# Mutating a minibinder against RsfS

Target, ribosomal silencing factor RsfS from Actinomycetota: MRPAPEPVSGAEGAGGLAERIAAIASDRKAEDIRVLEVGDLVGYTDQFVICTGNTERHTKAIHDAIYRELKDEGLMPRRVEGDREARWILMDYLECVIHIFTPEARGYYRLEQLWGEAPARAVD

Starting binder, 67 residues: QEEEEKEEVIEEAEEVMEEAEEKAKIKAAAAILSLLAEFVKDAVKDGFLSPKEGRKFLAYIRFLINQ

Co-folded model of the target and the binder:
Amino acid sequence: MRPAPEPVSGAEGAGGLAERIAAIASDRKAEDIRVLEVGDLVGYTDQFVICTGNTERHTKAIHDAIYRELKDEGLMPRRVEGDREARWILMDYLECVIHIFTPEARGYYRLEQLWGEAPARAVD
Amino acid sequence: QEEEEKEEVIEEAEEVMEEAEEKAKIKAAAAILSLLAEFVKDAVKDGFLSPKEGRKFLAYIRFLINQ
């Protein structure tokens, strides 16, 4: 018998919210979900959550699920940008900033490569 | 007219990049805001963001710079 490993994103810092957001995105079938530890690099937030919706409608649905579920838990974003056109949606929850891209936008900007030195993890 | 608005947003994005870089010499945290402004510039240039949405992203980045 061996213990099931549990990724504990919250144990590395203020990652409880990022883990919650990543789980919502995963439940809505977001692809390529990455959590980047950026607090030492940027100072204005602790983590980015980056993920992909396969169409503008899908990125919007991921946004709507995150927004609604966190609102139900009493959390509102400080700022949301890009949600109308939905090729790149940014949701700022202070300790965590979410970026939701269509695949074309995700691949073109190579967001992960720009922060390649930041500790990162994939979320299934 | 949209091409003129695109050029105006691209020029604003370059200004925001310079503002963020200048603050990086004083505050270590500003360098990533320059990268985000560069993403906005590229997104508007390549049509992934409209000029209107690009301006909103840049306003957000300026807000973060001035925190």

The site spanned target helices (L41, V42, Y108, Y109, L111, L114), strands (R78 to E81, W88, L90, D92) and loops (Y44, G82 to E85, R87, E117). All structures and outcomes here came from structure prediction, with no binding measured.

In each round, a script mutated the template, meaning the best binder so far. The first template was the starting binder, which the model could not place reliably on the target.

## Binder helices 2 and 3

Round 1 made A43G, with which the binder appeared to underperform the template in the prediction. Glycine in helix 2 removed a methyl group and may have loosened the helix, but neither version had a dependable pose to inspect.

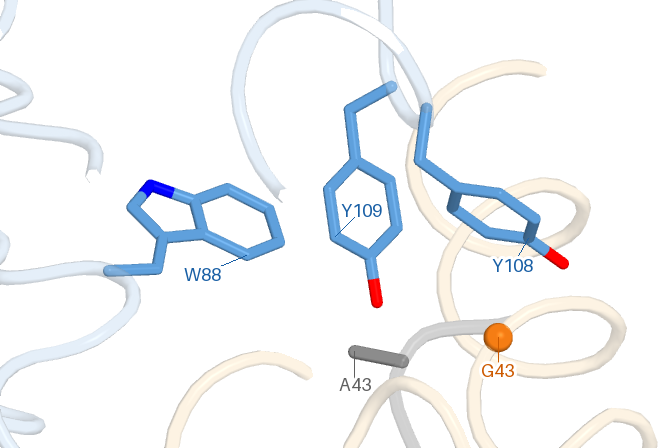
A43G near target W88, Y108 and Y109, with the old side chain in gray, the new in orange and target residues in blue. These views use one predicted model apiece and draw its polar contacts as dashes; only those that persist from model to model count as bonds in the text.

Round 2 made L33Y/A43E/Y60F, and the binder was predicted to bind less strongly. Helix 2 gained an aromatic ring and a charge, while helix 3 lost a hydroxyl. The placement remained uncertain, so contacts offered no explanation.

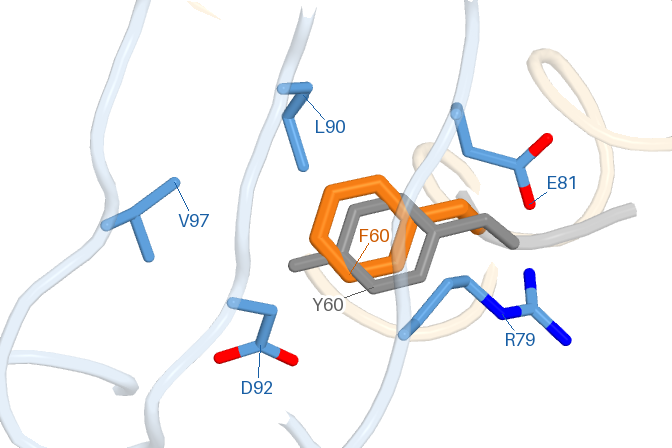
Y60F near target R79, E81, L90 and D92.

Round 3 made I32F/D42E/E53K, and predicted binding was poorer. These put a ring and a longer acid on helix 2 and reversed a charge on helix 3, again without producing a reliable complex.

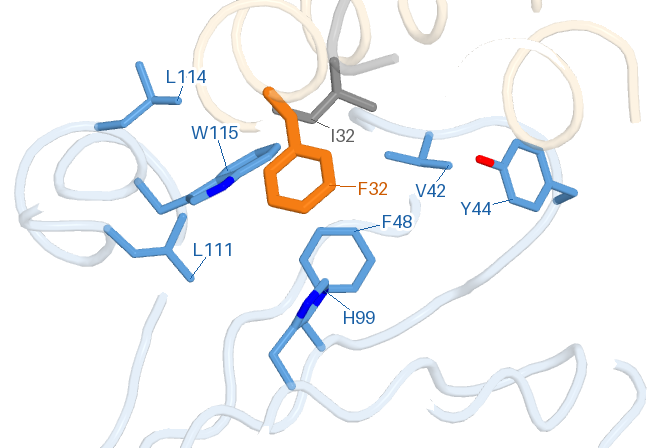
I32F near target V42, Y44, L111, L114 and W115.

Round 4 made D42E/D46F, after which computed binding was worse than the template's. One aspartate of helix 2 was lengthened and another became aromatic. The pose was still unresolved, and the starting binder stayed the template.

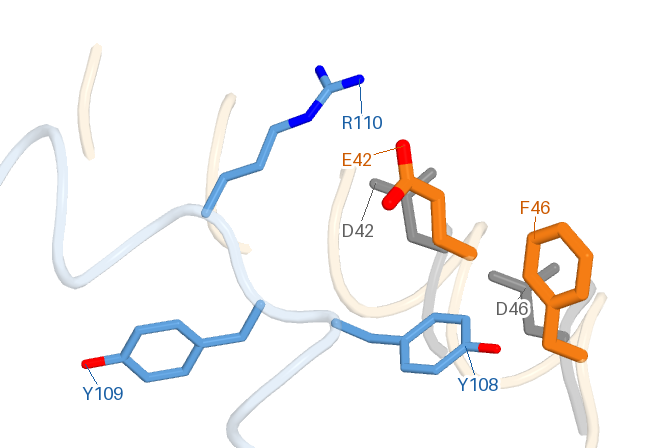
D42E/D46F near target Y108, Y109 and R110.

## Position 32 and the binder loop

Round 5 made I32K, which appeared to boost predicted binding. The binder now took a well-defined position, with its K32 in helix 2 lying against target L41 and hydrogen bonding to the backbone of target L114. Lysine has a greasy stem and a polar tip, so it probably suited this spot by combining packing with a bond that isoleucine's side chain cannot make. This became the template.

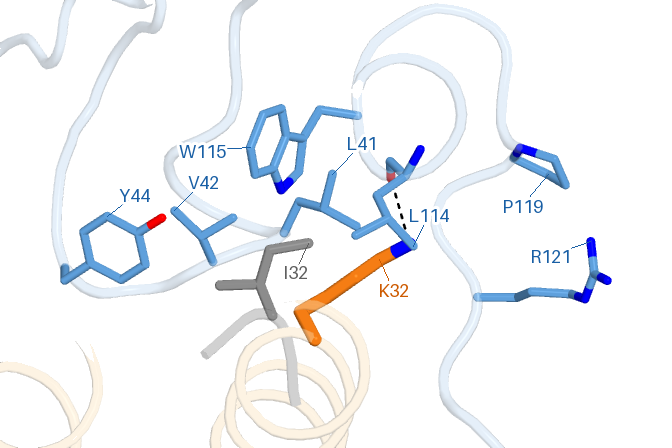
I32K near target L41, V42, L114 and W115.

Round 6 made F48M/E53N, with which the modelled binder fell far short of the template. Binder F48, in the loop, had rested on target R87, W88 and A105, and its backbone had hydrogen bonded to that arginine. Binder E53 had bonded to the backbone of target G82 while sitting near the like charge of target E85. The variant had no reliable pose. Losing the ring's broad surface was a plausible cause, though neither mutation was tested alone.

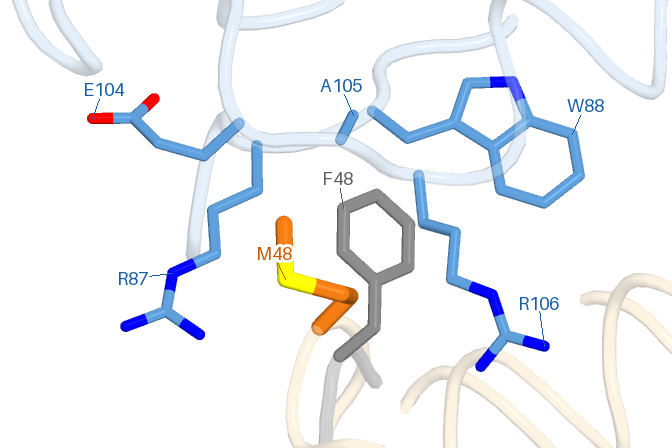
F48M near target R87, W88 and A105.

Round 7 made L36F/A43S/S50N, and the binder was expected to bind less strongly. Binder F36 kept leucine's contact with target W88 and reached target L90, while binder S43 only grazed W88. In the loop, binder N50 lost the serine's hydrogen bond to target E85. The backbone bond from binder F48 to target R87 also went, as did packing by binder V40 and E53, suggesting that the added bulk had shifted the fit.

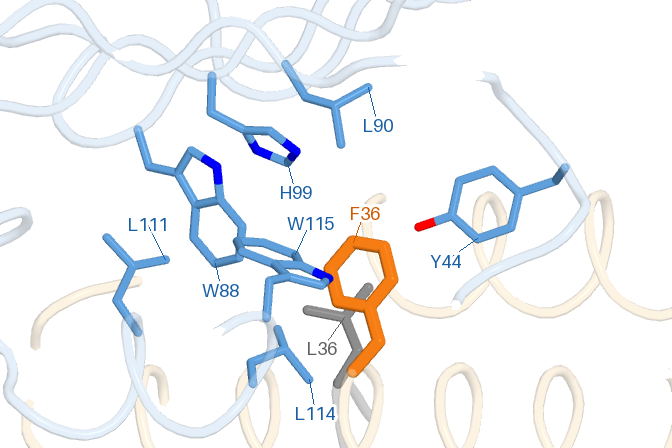
L36F near target W88, L90 and L111.

Round 8 made K25V/A43M/L49D, and predicted binding was far poorer. The model could no longer place the binder. Its K25 and A43 had made little or no contact, whereas its L49 had leaned on target W88. An aspartate against that hydrophobic ring was a likely liability, although the larger residue at 43 could also have interfered.

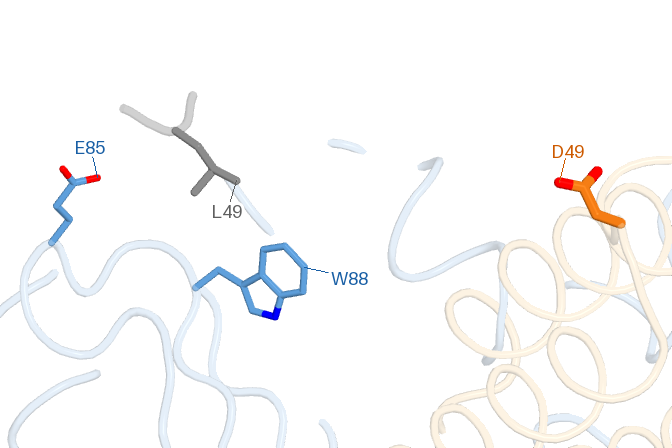
L49D laid onto the earlier design's pose, near target E85 and W88.

## Helix 1 and the end of helix 3

Round 9 made E12L, after which computed binding was on par with the template's. Neither side chain at this helix 1 position made lasting contact with the target, which probably explains the indifference. The mutation was not kept.

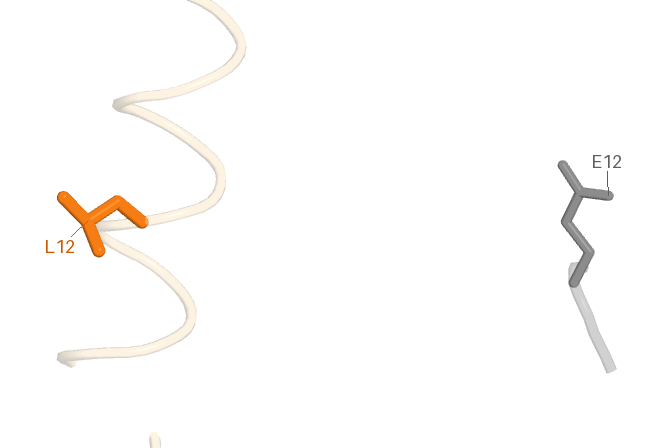
E12L with the old binder laid onto the new pose and no target residue close enough to draw.

Round 10 made L64K, which appeared to compromise predicted binding severely. Binder L64, late in helix 3, had packed against target Y44, and with lysine the pose became unreliable. This single mutation suggested that the tyrosine needed a nonpolar partner and tolerated a charged one badly.

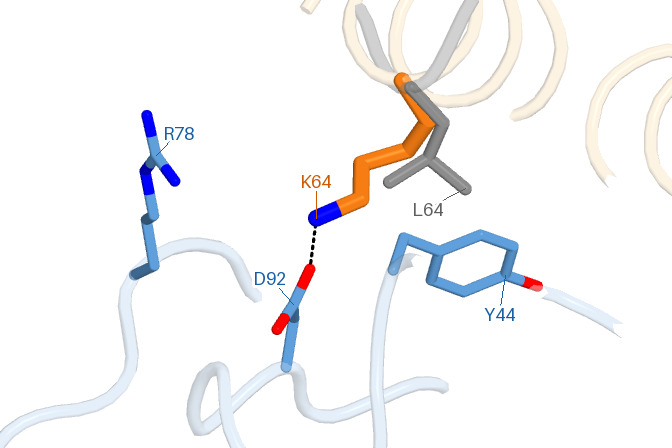
L64K near target Y44, R78 and D92.

## The helix 2 face and target Y108 to L114

Round 11 made F39M, with which the modelled binder underperformed the template. Binder F39 had touched target W88 and L111; methionine kept both and added target F101 and Y109. Elsewhere, binder F48 traded packing on target R87 for E104, and binder F63 left target R79. The flexible chain may have reached further at the cost of fit elsewhere.

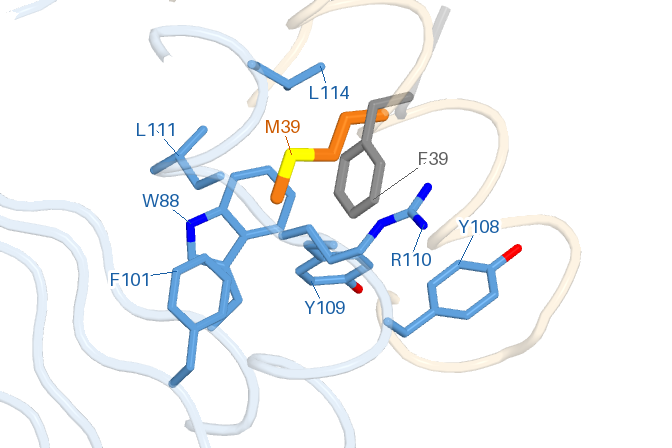
F39M near target W88, F101, Y109 and L111.

Round 12 made F39I/L49M, and the binder was predicted to bind more strongly. Binder I39 gave up target W88, kept L111 and gained Y109, while binder M49 preserved the loop's contact with W88. Binder K32 now also packed against target L114, and binder F48 against target Y108. A compact, branched residue at 39 may have let helix 2 settle closer, but the methionine could share the credit. Both mutations entered the template.

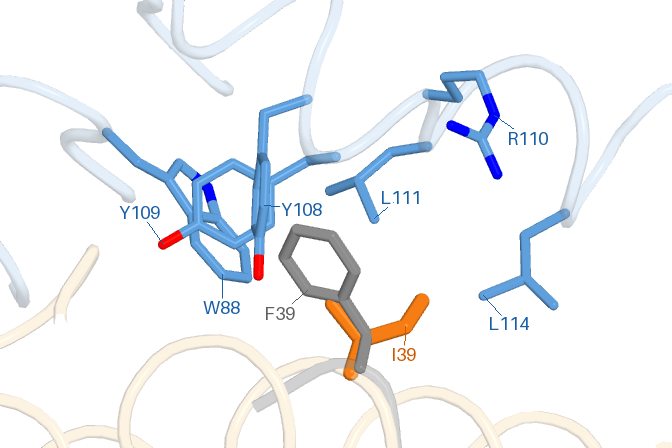
F39I near target W88, Y109 and L111.

Round 13 made L35E/D42N/K56R, and predicted binding was better. Binder E35 lay against target L114 as leucine had, and binder N42, like the aspartate, just brushed target Y108. The clearest change was in helix 3, where binder R56 formed a salt bridge with target E81, which lysine had hardly reached. Arginine's longer reach plausibly helped, outweighing a lost contact between binder K32 and target W115. All three were carried forward.

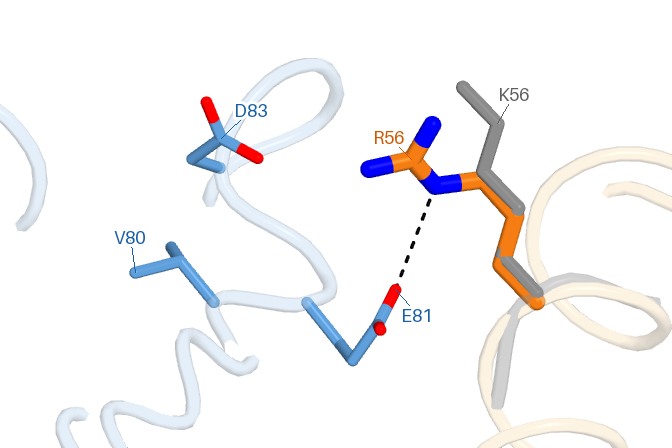
K56R near target V80, E81 and D83.

Round 14 made L36V/I39F/N42Y, after which computed binding was far worse than the template's. Binder V36 met target W115 instead of L111, binder F39 kept isoleucine's partners, and binder Y42 only skimmed target Y109. Binder K32 moved its packing from target L114 to W115, and binder A43 lost target Y108. A smaller residue beside two larger ones may have tilted helix 2, though the contacts did not fully explain so large a drop.

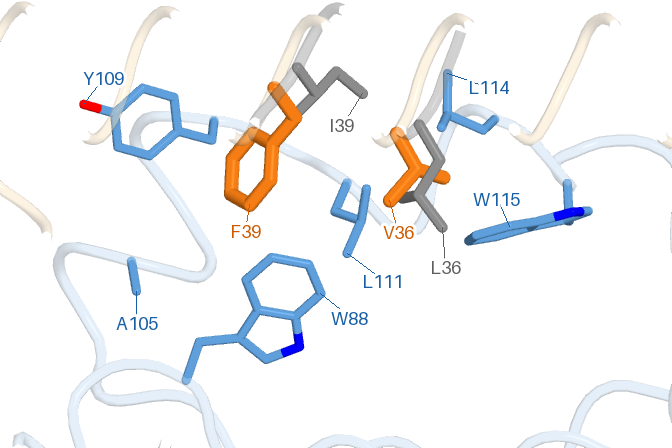
L36V/I39F near target Y109, L111, L114 and W115.

Round 15 made A28V/D46Y/Q67A, which appeared to weaken predicted binding. Binder D46 had hydrogen bonded to target Y108, whereas tyrosine scarcely touched it. Binder positions 28 and 67 had only marginal contacts to begin with. Binder I39 also lost target L111 and binder A43 lost target Y108, so the aspartate's bond may have been steadying this end of helix 2.

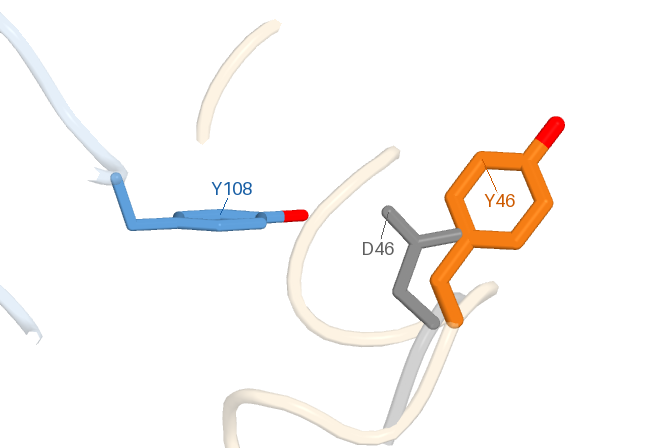
D46Y beside target Y108.

## Helix 3 and target R79 to D92

Round 16 made A43L/Y60L, with which the modelled binder fell well below the template and lost its defined pose. Binder A43 had nestled against target Y108 and Y109, where leucine probably lacked room. Binder Y60 had covered target R79, E81, L90 and D92 and hydrogen bonded to that aspartate, a combination leucine could not reproduce. Either change could have been responsible.

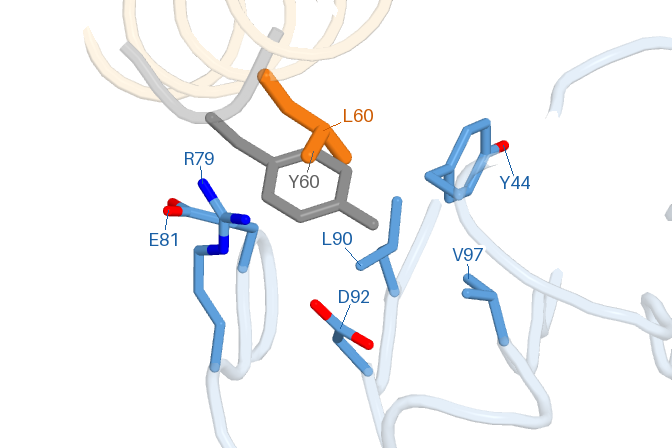
Y60L near target R79, E81, L90 and D92.

Round 17 made A28P/E53N, and the binder was expected to bind more strongly. Binder P28 made no steady contact, where alanine had grazed target L41. Binder N53 replaced a like-charge encounter with target E85 by a hydrogen bond to it. Relief of that repulsion was the likelier reason, though proline's part was not separated. The result also pointed to F48M as the main problem in round 6, which had shared E53N. Both mutations were kept.

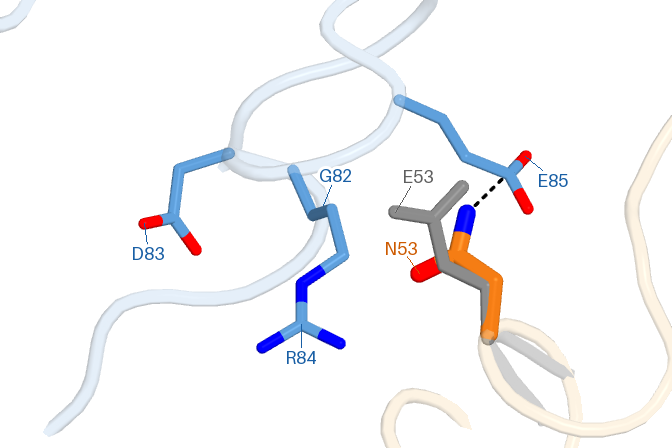
E53N near target G82, D83, R84 and E85.

## The whole interface

The best design overall came from round 17 and carried A28P/I32K/L35E/F39I/D42N/L49M/E53N/K56R. It was predicted to bind far better than the start, with a confidently modelled interface.

Final binder: QEEEEKEEVIEEAEEVMEEAEEKAKIKPAAAKLSELAEIVKNAVKDGFMSPKNGRRFLAYIRFLINQ

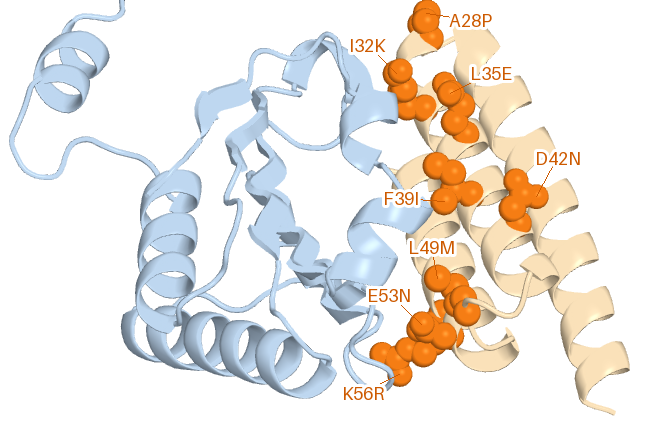
The final complex, with the target in pale blue, the binder in pale orange and side chains that differ from the start as orange spheres.

## What RsfS wants from a binder

On binder helix 2, the predictions favored lysine at 32, which in the final model packed against target L41 and L114 and formed a salt bridge with target E117. They favored leucine at 36 and isoleucine at 39 against target L111, alanine at 43 against target Y108 and Y109, and aspartate at 46 to bond with target Y108.

In the binder loop, they favored phenylalanine at 48, a hydrophobic residue at 49 over target W88, and serine at 50 for target E85. On helix 3, they favored neutral asparagine at 53 beside that glutamate, arginine at 56 for target E81 and D83, tyrosine at 60 across the target strands, and leucine at 64 against target Y44.

The predictions argued against charge at binder positions 49 and 64, methionine at 39, and replacing the rings at 48 and 60. Every variant that altered binder A43 also fared worse. Only I32K, F39M, A43G and L64K changed the outcome on their own, so the other preferences rested on combined mutations and modelled contacts.